Reading the interface of a minibinder against a YbjN domain

A lone tyrosine stands out among the alanines and methionines of a helix in the target, a YbjN domain-containing protein from [Ruminococcus] lactaris. A 64-residue minibinder lays its strands across this helix, while one of its loops reaches toward a target aspartate. All structures and binding verdicts here come from computed predictions, and none is measured.

Target sequence: MANMTAKMVSAYLTADDFQHTLLGEEEDVIETGMGGLDNIDHLGLYLFFDEDGNYVHIRTKEYVKIPENLKEKIYPVINELNLNFRWCTFVINTDNELIVKMDAILDMDTCGEECKELIYRTVGICDEAYPTIMKALWA

Starting binder: NKEVELSDFTSEEIKNLIVIETVKDEGGTVYMYIWDKKEKKLYVLVVARDPELGSSTSLYELDV

Computed backbone of the complex, before any changes:
């Protein structure tokens, strides 16, 4: 049984020729991404839709891997990123990957354009923050 | 055909909706056909491409 909200968002992205894949047994996950960014070659995202179609969770796919020995160095930088950027949260997960994520409430009538806007905001924030992160890790 | 709003559906009513087919025409418009298994009604979601205004979404209840 397909998730109605995810299917509607997929239809919207399809109409815009925005490349994506609908995934999961319940077709409740959208995998997408954008290339040609200023600082990143390509950035992938997952959109996870709740069963009732009221919320979306957006999360980066393979943004930045943090070496264990650099975690303490990077925590203050992540705090500053979270202070300076709205919309998204920067966190290091238990696998030492820096992820960028957000959650949003969706209106079924406008969920397609809402999700497209959120995708662009997430990618833009990740791309803008990327030089600061790389400098902190490797400079 | 009668235009309707998905916001007029309750969460329980949404659970009765099944996507039966999605097609894209030559002009880029996407049509998603939706069956309400409880009320036995057919809908089509139309996502129309507009190069100036962006895509627009409309939902219609179909007769037949």
């Amino acid at each position: 049984m397909a998730n109605m909200t995810a299917k509607m968002v997929s239809a919207y992205l399809t109409a815009d020729d925005f490349q994506h894949t609908l995934l999961g047994e319940e077709e409740d996950v959208i995998e997408t991404g954008m290339g040609g960014l200023d600082n990143i070659d390509h950035l992938g995202l997952y959109l996870f839709f709740d069963e009732d179609g009221n919320y979306v969770h957006i999360r980066t796919k393979e943004y930045v891997k943090i070496p264990e020995n650099l975690k303490e160095k990077i925590y203050p930088v992540i705090n500053e990123l979270n202070l300076n950027f709205r919309w998204c949260t920067f966190v290091i997960n238990t696998d030492n990957e820096l992820i960028v994520k957000m959650d949003a409430i969706l209106d079924m009538d406008t969920c397609g354009e809402e999700c497209k806007e959120l995708i662009y905001r997430t990618v833009g924030i990740c791309d803008e923050a990327y030089p600061t992160i790389m400098k902190a890790l490797w400079a | 055909n009668k235009e309707v709003e998905l916001s007029d559906f309750t969460s329980e009513e949404i659970k009765n909706l099944i996507v039966i087919e999605t097609v894209k025409d030559e002009g880029g418009t996407v049509y998603m056909y939706i069956w309400d298994k409880k009320e036995k009604k057919l809908y089509v979601l139309v996502v129309a491409r507009d190069p100036e205004l962006g895509s627009s979404t409309s939902l219609y209840e179909l007769d037949v």

The target offers M4, K7, M8, A11, Y12, T14, A15 and D16 on its helical surface, and D17, D52, N54, M108 and D109 in loops. Substitutions always refer to the binder. Each mutant is made from and compared with the working design, the best-ranked variant so far, which at first is the starting binder.

Say K24Y and V30M go into the binder. Gain, loss, or no real change in binding?

Result: A predicted loss. On the first strand, K24 hydrogen-bonds to the backbone of target T14 and forms a salt bridge with target D17. On the second, V30 rests against target A11, T14 and A15. The mutant cannot be placed reliably on the target, so its contacts are unknown and neither substitution can be singled out.

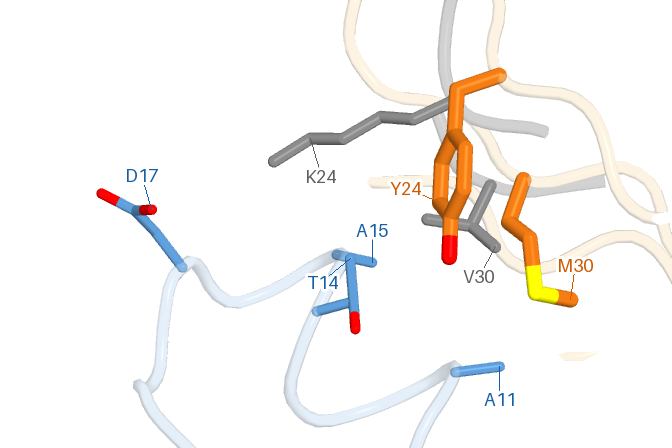
V30M and K24Y beside target A11, T14, A15 and D17, with old side chains gray, new ones orange and target residues blue. Dashes in these pictures mark polar contacts in a single prediction; the text follows the consensus of the predictions, so the two can differ.

Could G28M strengthen the binder's hold on the target?

Result: No, it is predicted to reduce binding. G28, on the second strand, only grazes target A15. Methionine may need more room than is available, or the backbone may depend on glycine's flexibility, but there is no dependable model of the mutant complex to check.

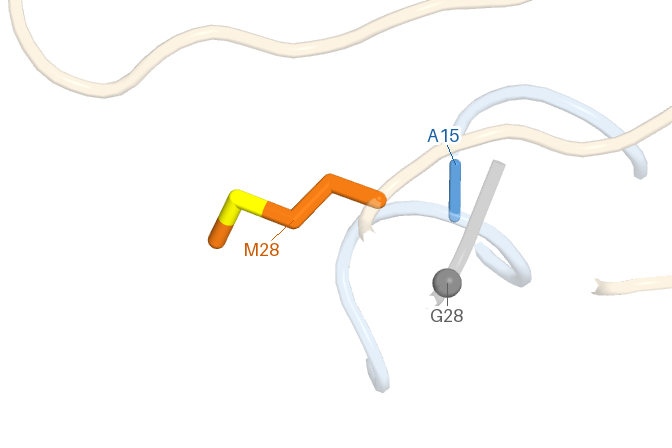
G28M beside target A15.

What is the expected outcome of R49S relative to the working design?

Result: Binding is expected to be impaired. R49 reaches from the third strand to form a salt bridge with target D17. The mutant's placement is uncertain, but serine has neither the length nor the positive charge that suits this acidic end of the site.

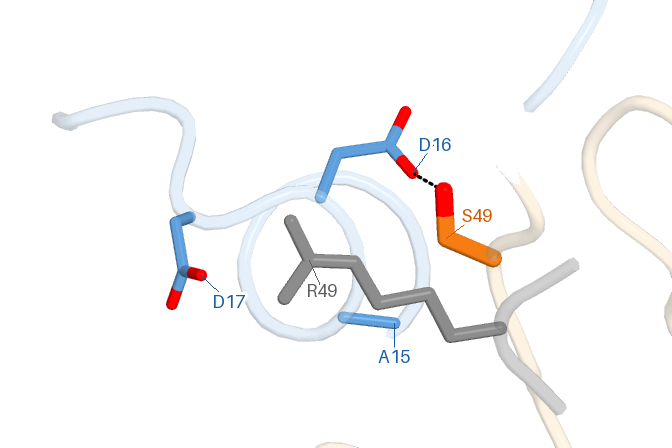
R49S with target A15, D16 and D17.

Is binding better after S7T, or not?

Result: Not better; predicted binding is about unchanged. In the binder's loop, S7 makes backbone and side-chain hydrogen bonds with target D109. Threonine simply leans against that aspartate, and binder L6 also loses its backbone bond to it. The contacts do not explain why this costs so little. Serine stays.

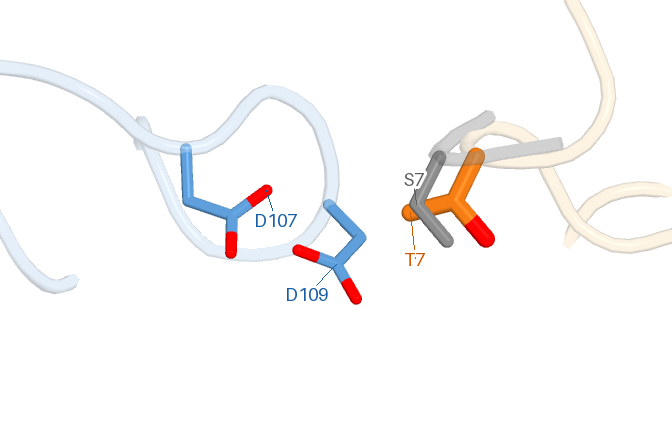
S7T near target D107 and D109.

How does R49N affect complex formation?

Result: Complex formation is predicted to be disfavored. Asparagine can form hydrogen bonds but cannot replace arginine's salt bridge with target D17. No trustworthy bound arrangement emerges, though the outcome suggests that polarity alone is not enough here.

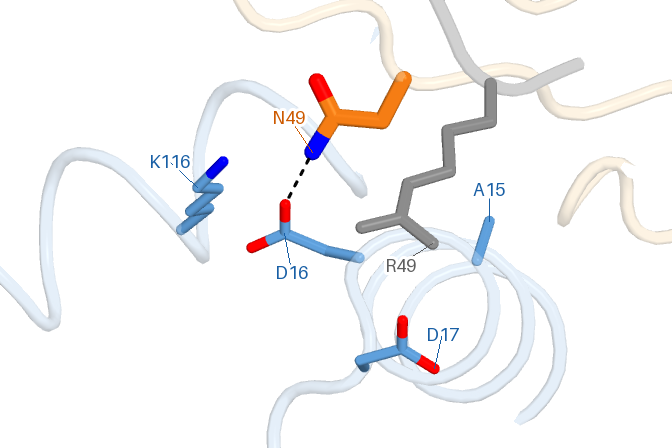
R49N with target A15, D16, D17 and K116.

Do E5I and L6S together compromise recognition of the target?

Result: No, predicted recognition is essentially unaffected. Isoleucine removes the negative charge that E5 holds near target D109. Serine gives up leucine's packing against target M8 and M108 but adds hydrogen bonds to D109. These gains and losses may offset one another, and the pair is not carried forward.

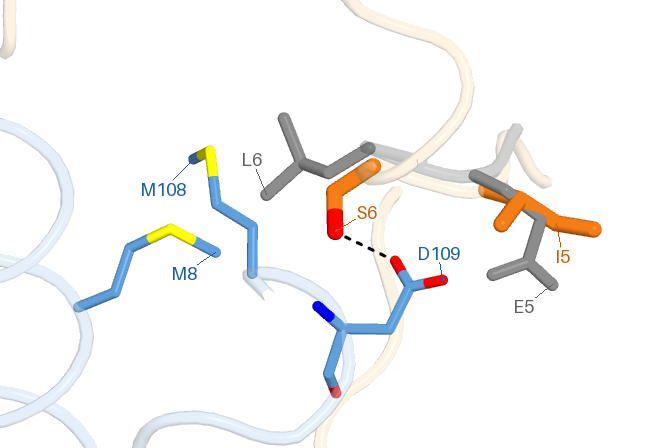
L6S and E5I with target M8, M108 and D109.

Suppose the binder carries E5N and V30N. Gain, loss, or no real change?

Result: A loss in predicted binding. E5N removes the like charge near target D109, while V30N puts a polar amide where valine meets target A11, T14 and A15. A poor match to that largely nonpolar patch is plausible, but the substitutions come together and their new contacts are unresolved.

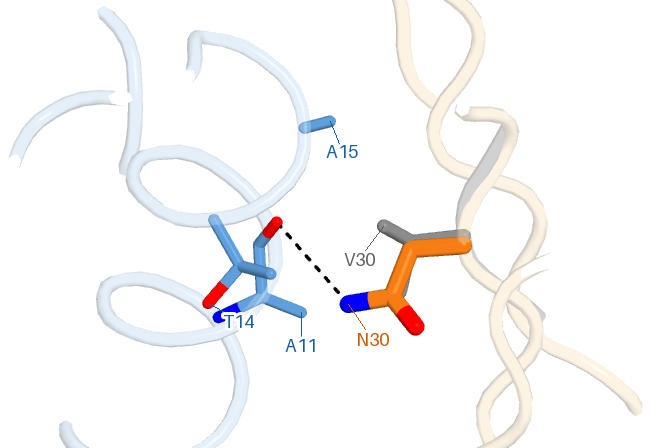
V30N facing target A11, T14 and A15.

Could I34Y with R49A boost binding?

Result: No, the pair is expected to weaken it. I34, on the second strand, lies against target M4, and tyrosine would need more space there. Alanine cannot keep the salt bridge from R49 to target D17. The mutant has no reliable fit, and the single substitutions at position 49 suggest that losing arginine could be enough.

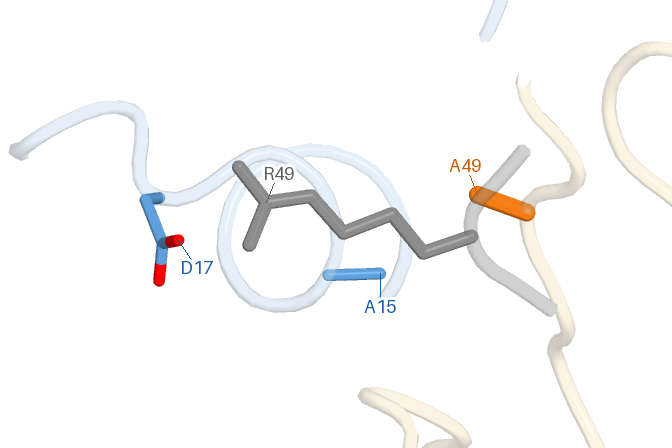
R49A near target A15 and D17.

How should S7Y with V47W compare with the working design?

Result: Predicted binding is impaired. Small S7 hydrogen-bonds to target D109, and V47, on the third strand, nestles among target A11, Y12 and A15. A large aromatic ring could crowd either place, although the modelled complex is too uncertain to show this.

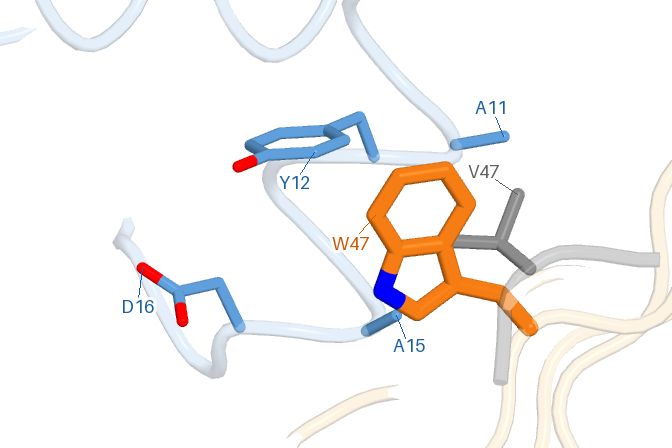
V47W among target A11, Y12, A15 and D16.

Is binding better after I34L and R49P, or not?

Result: Not better; it is predicted to be worse. Leucine keeps the nonpolar character of I34, which meets target M4. Proline removes the charge that pairs with target D17 and can also distort a strand. The new contacts cannot be established, so suspicion of R49P rests on chemistry and on the other arginine replacements.

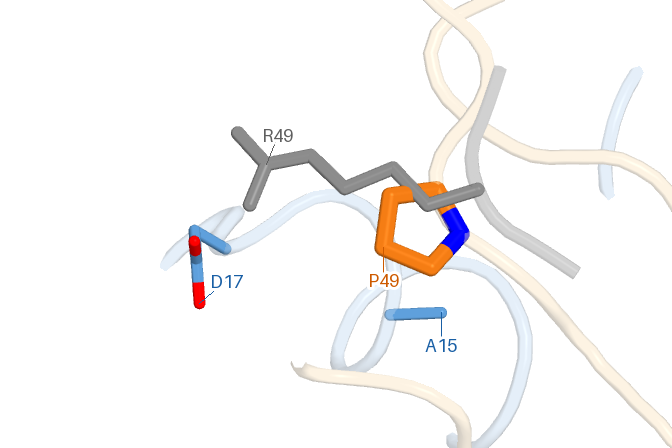
R49P near target A15 and D17.

What does S55I do to complex formation?

Result: Complex formation is predicted to be favored. On the fourth strand, S55 touches target Y12 and hydrogen-bonds to target D16. Isoleucine gives up that bond and packs against target Y12, A15 and D16. The broader packing appears to be worth more than the polar contact, and S55I enters the working design.

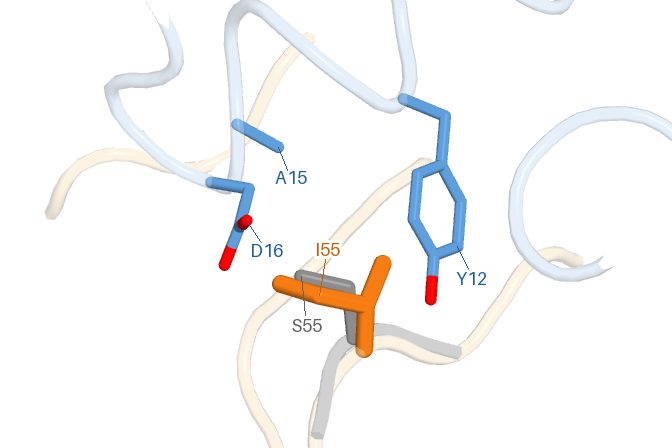
S55I with target Y12, A15 and D16.

Do S11K and L45Y compromise recognition?

Result: No, predicted recognition improves greatly. On the binder's helix, S11 only brushes target N54, while lysine comes lightly against both N54 and the target's acidic D52. On the third strand, tyrosine meets target M8 as leucine did, and binder L6 gains packing against target D109. A broader surface over M8 and a favorable charge near D52 may both help, but these modest contact changes do not settle the credit. Both substitutions are kept.

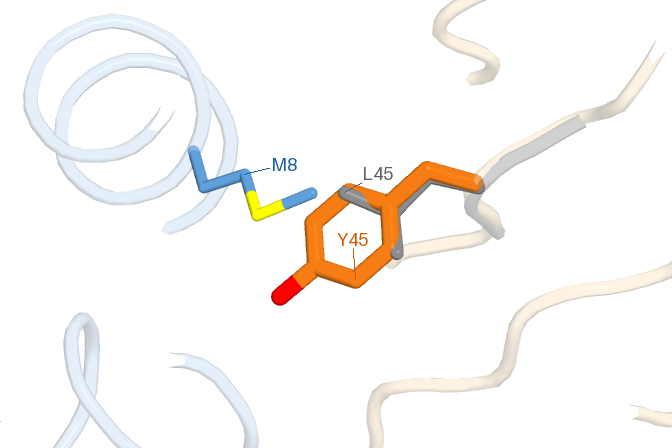
L45Y against target M8.

Say L6M and K24Q are added. Gain, loss, or no real change?

Result: A predicted gain. Methionine retains leucine's packing with target M8 and M108 and its backbone bond to target D109, though it no longer packs against that aspartate. Glutamine keeps the bond to the backbone of target T14 without the salt bridge to target D17, which therefore seems dispensable. Binder T57 also comes to rest on target Y12. Flexible methionine may fit its neighbors better, but neither substitution is tested alone. Both join the working design.

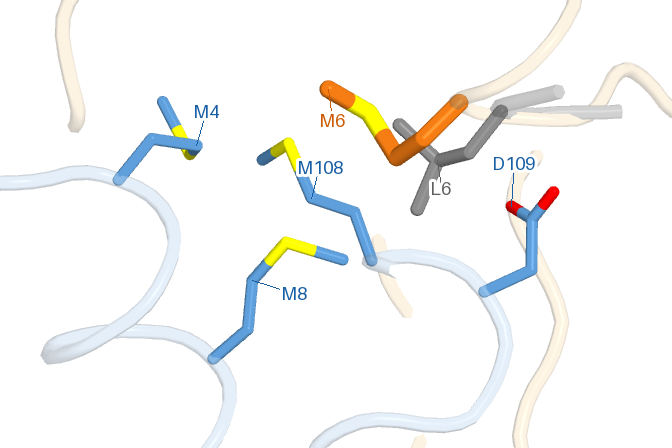
L6M among target M4, M8, M108 and D109.

Could M6Q boost affinity for the target?

Result: No, predicted binding falls sharply. Glutamine is close to methionine in size but has a polar tip. It loses the packing with target M8 and M108 and the backbone bond to target D109, against which it now merely rests. Binder R49 also loses a hydrogen bond that it makes to the backbone of target D16 in the working design. Unlike the earlier serine, glutamine gains no hydrogen bonds in exchange for lost packing, which may help explain the cost.

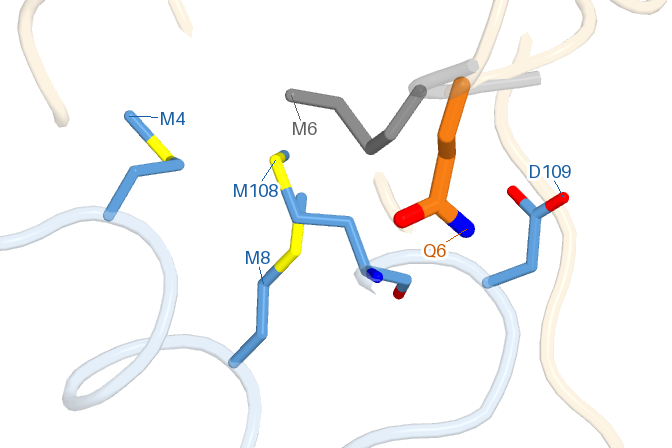
M6Q among target M4, M8, M108 and D109.

What outcome is expected for S7T with K11N?

Result: Binding is expected to be severely impaired. This time threonine preserves serine's hydrogen bonds to target D109 and adds packing there. K11 forms a salt bridge with target D52 in the current working design, whereas asparagine only skims target N54. Since S7T alone is about neutral in the starting binder, the lost charge pair is the likelier cause, though the backgrounds differ.

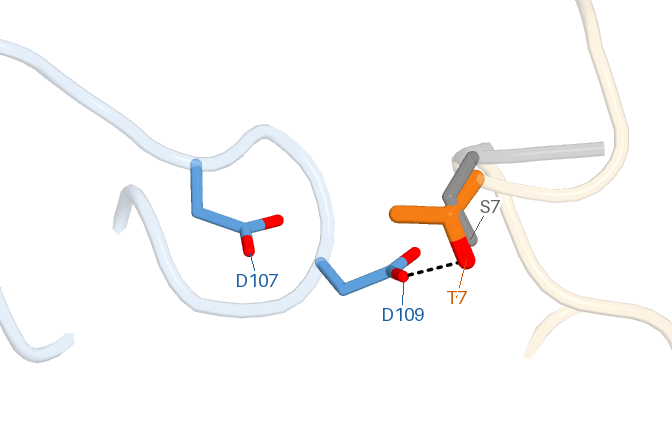
S7T beside target D107 and D109.

Is binding better after Q24L, or not?

Result: Not better; it is predicted to be far worse. Leucine lies against target T14 but cannot supply glutamine's hydrogen bond to that residue's backbone. Lysine and glutamine both make this bond, suggesting that position 24 needs a donor with suitable reach.

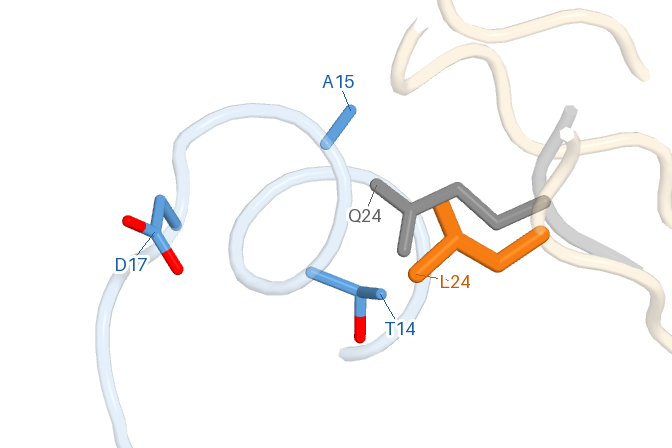
Q24L with target T14, A15 and D17.

How do S7V and V47I affect complex formation?

Result: It is predicted to be strongly disfavored. Valine at position 7 loses serine's hydrogen bonds to target D109, leaving only faint contact with it and target D107. Isoleucine at 47 still meets target A11 and Y12 but no longer A15. Binder Q24 also loses its bond to target T14, and binder T57 its contact with target Y12. The strands may have shifted, and either substitution could contribute.

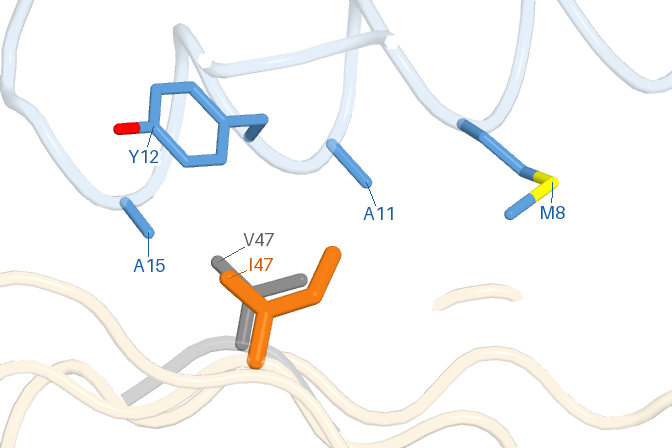
V47I among target M8, A11, Y12 and A15.

Does I55K compromise recognition of the target?

Result: Yes, predicted recognition is compromised. Lysine keeps isoleucine's contacts with target Y12, A15 and D16 and even adds a salt bridge to D16, but it also approaches the positive charge of target K116. That repulsion, or the cost of partly burying a charge, may outweigh the new pairing.

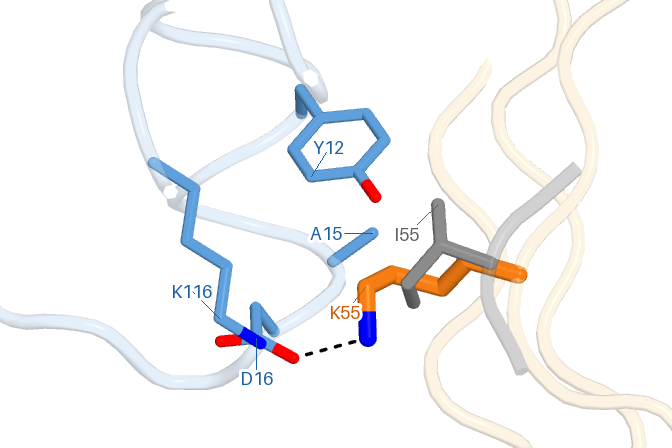
I55K with target Y12, A15, D16 and K116.

Suppose Q24S and M32G go in together. Gain, loss, or no real change?

Result: A large predicted loss. Serine seems too short for glutamine's bond to the backbone of target T14 and hardly reaches that residue. On the second strand, M32 covers target K7 and M8, while glycine makes no lasting contact and may loosen the strand. Binder T57 also parts from target Y12. The cost cannot be divided between the substitutions.

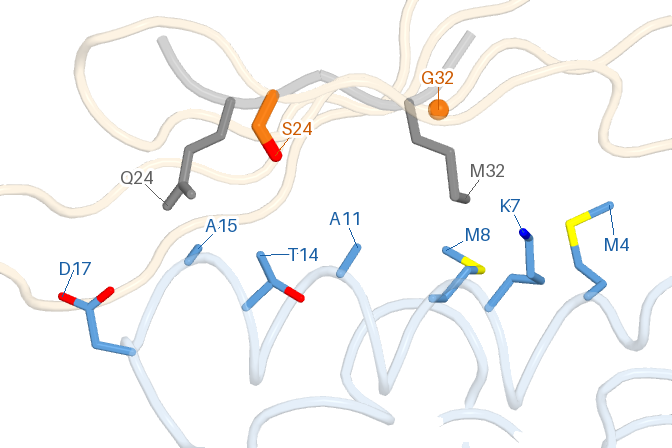
M32G and Q24S with target M4, K7, M8, A11, T14, A15 and D17.

The best design overall carries L6M, S11K, K24Q, L45Y and S55I. It ranks far above the starting binder in predicted binding, and its interface is modelled with confidence.

Final binder: NKEVEMSDFTKEEIKNLIVIETVQDEGGTVYMYIWDKKEKKLYVYVVARDPELGISTSLYELDV

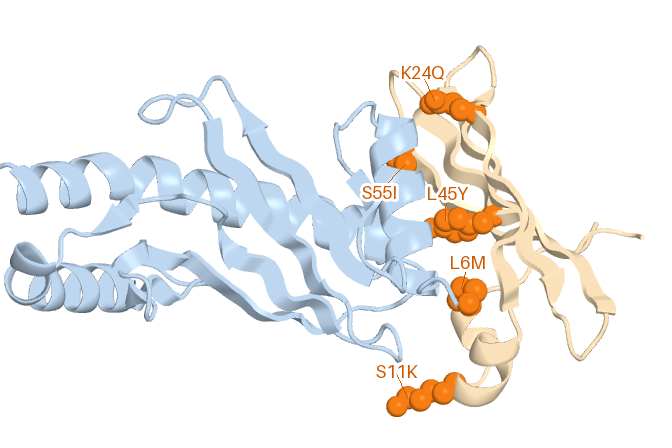
The whole final complex, with the target pale blue, the binder pale orange and side chains that differ from the start as orange spheres.

Against this target, the predictions favor a mostly nonpolar face laid along the helix. Binder M6, M32 and Y45 gather around target M8, binder M6 and I14 meet target M108, and binder V19 and I34 cover target M4. Compact valines at binder positions 30 and 47 fit over target A11 and A15, and isoleucine at 55 outranks both serine and lysine beside target Y12. The gains with M6, K11, Q24 and Y45 come in pairs, so their individual shares remain uncertain.

Around that face, the predictions favor well-placed polar groups: a small hydroxyl residue at binder position 7 for target D109, lysine at 11 for target D52, a long hydrogen-bond donor at 24 for the backbone of target T14, and arginine at 49 for the acidic end of the helix, where it pairs with target D17 in the starting complex and D16 in the final one. They disfavor replacing that arginine with a neutral residue, and they disfavor glutamine at binder position 6, leucine at 24, methionine at 28 and lysine at 55. On the weaker evidence of paired substitutions, they also argue against enlarging either valine, making position 30 polar or stripping the side chain from position 32.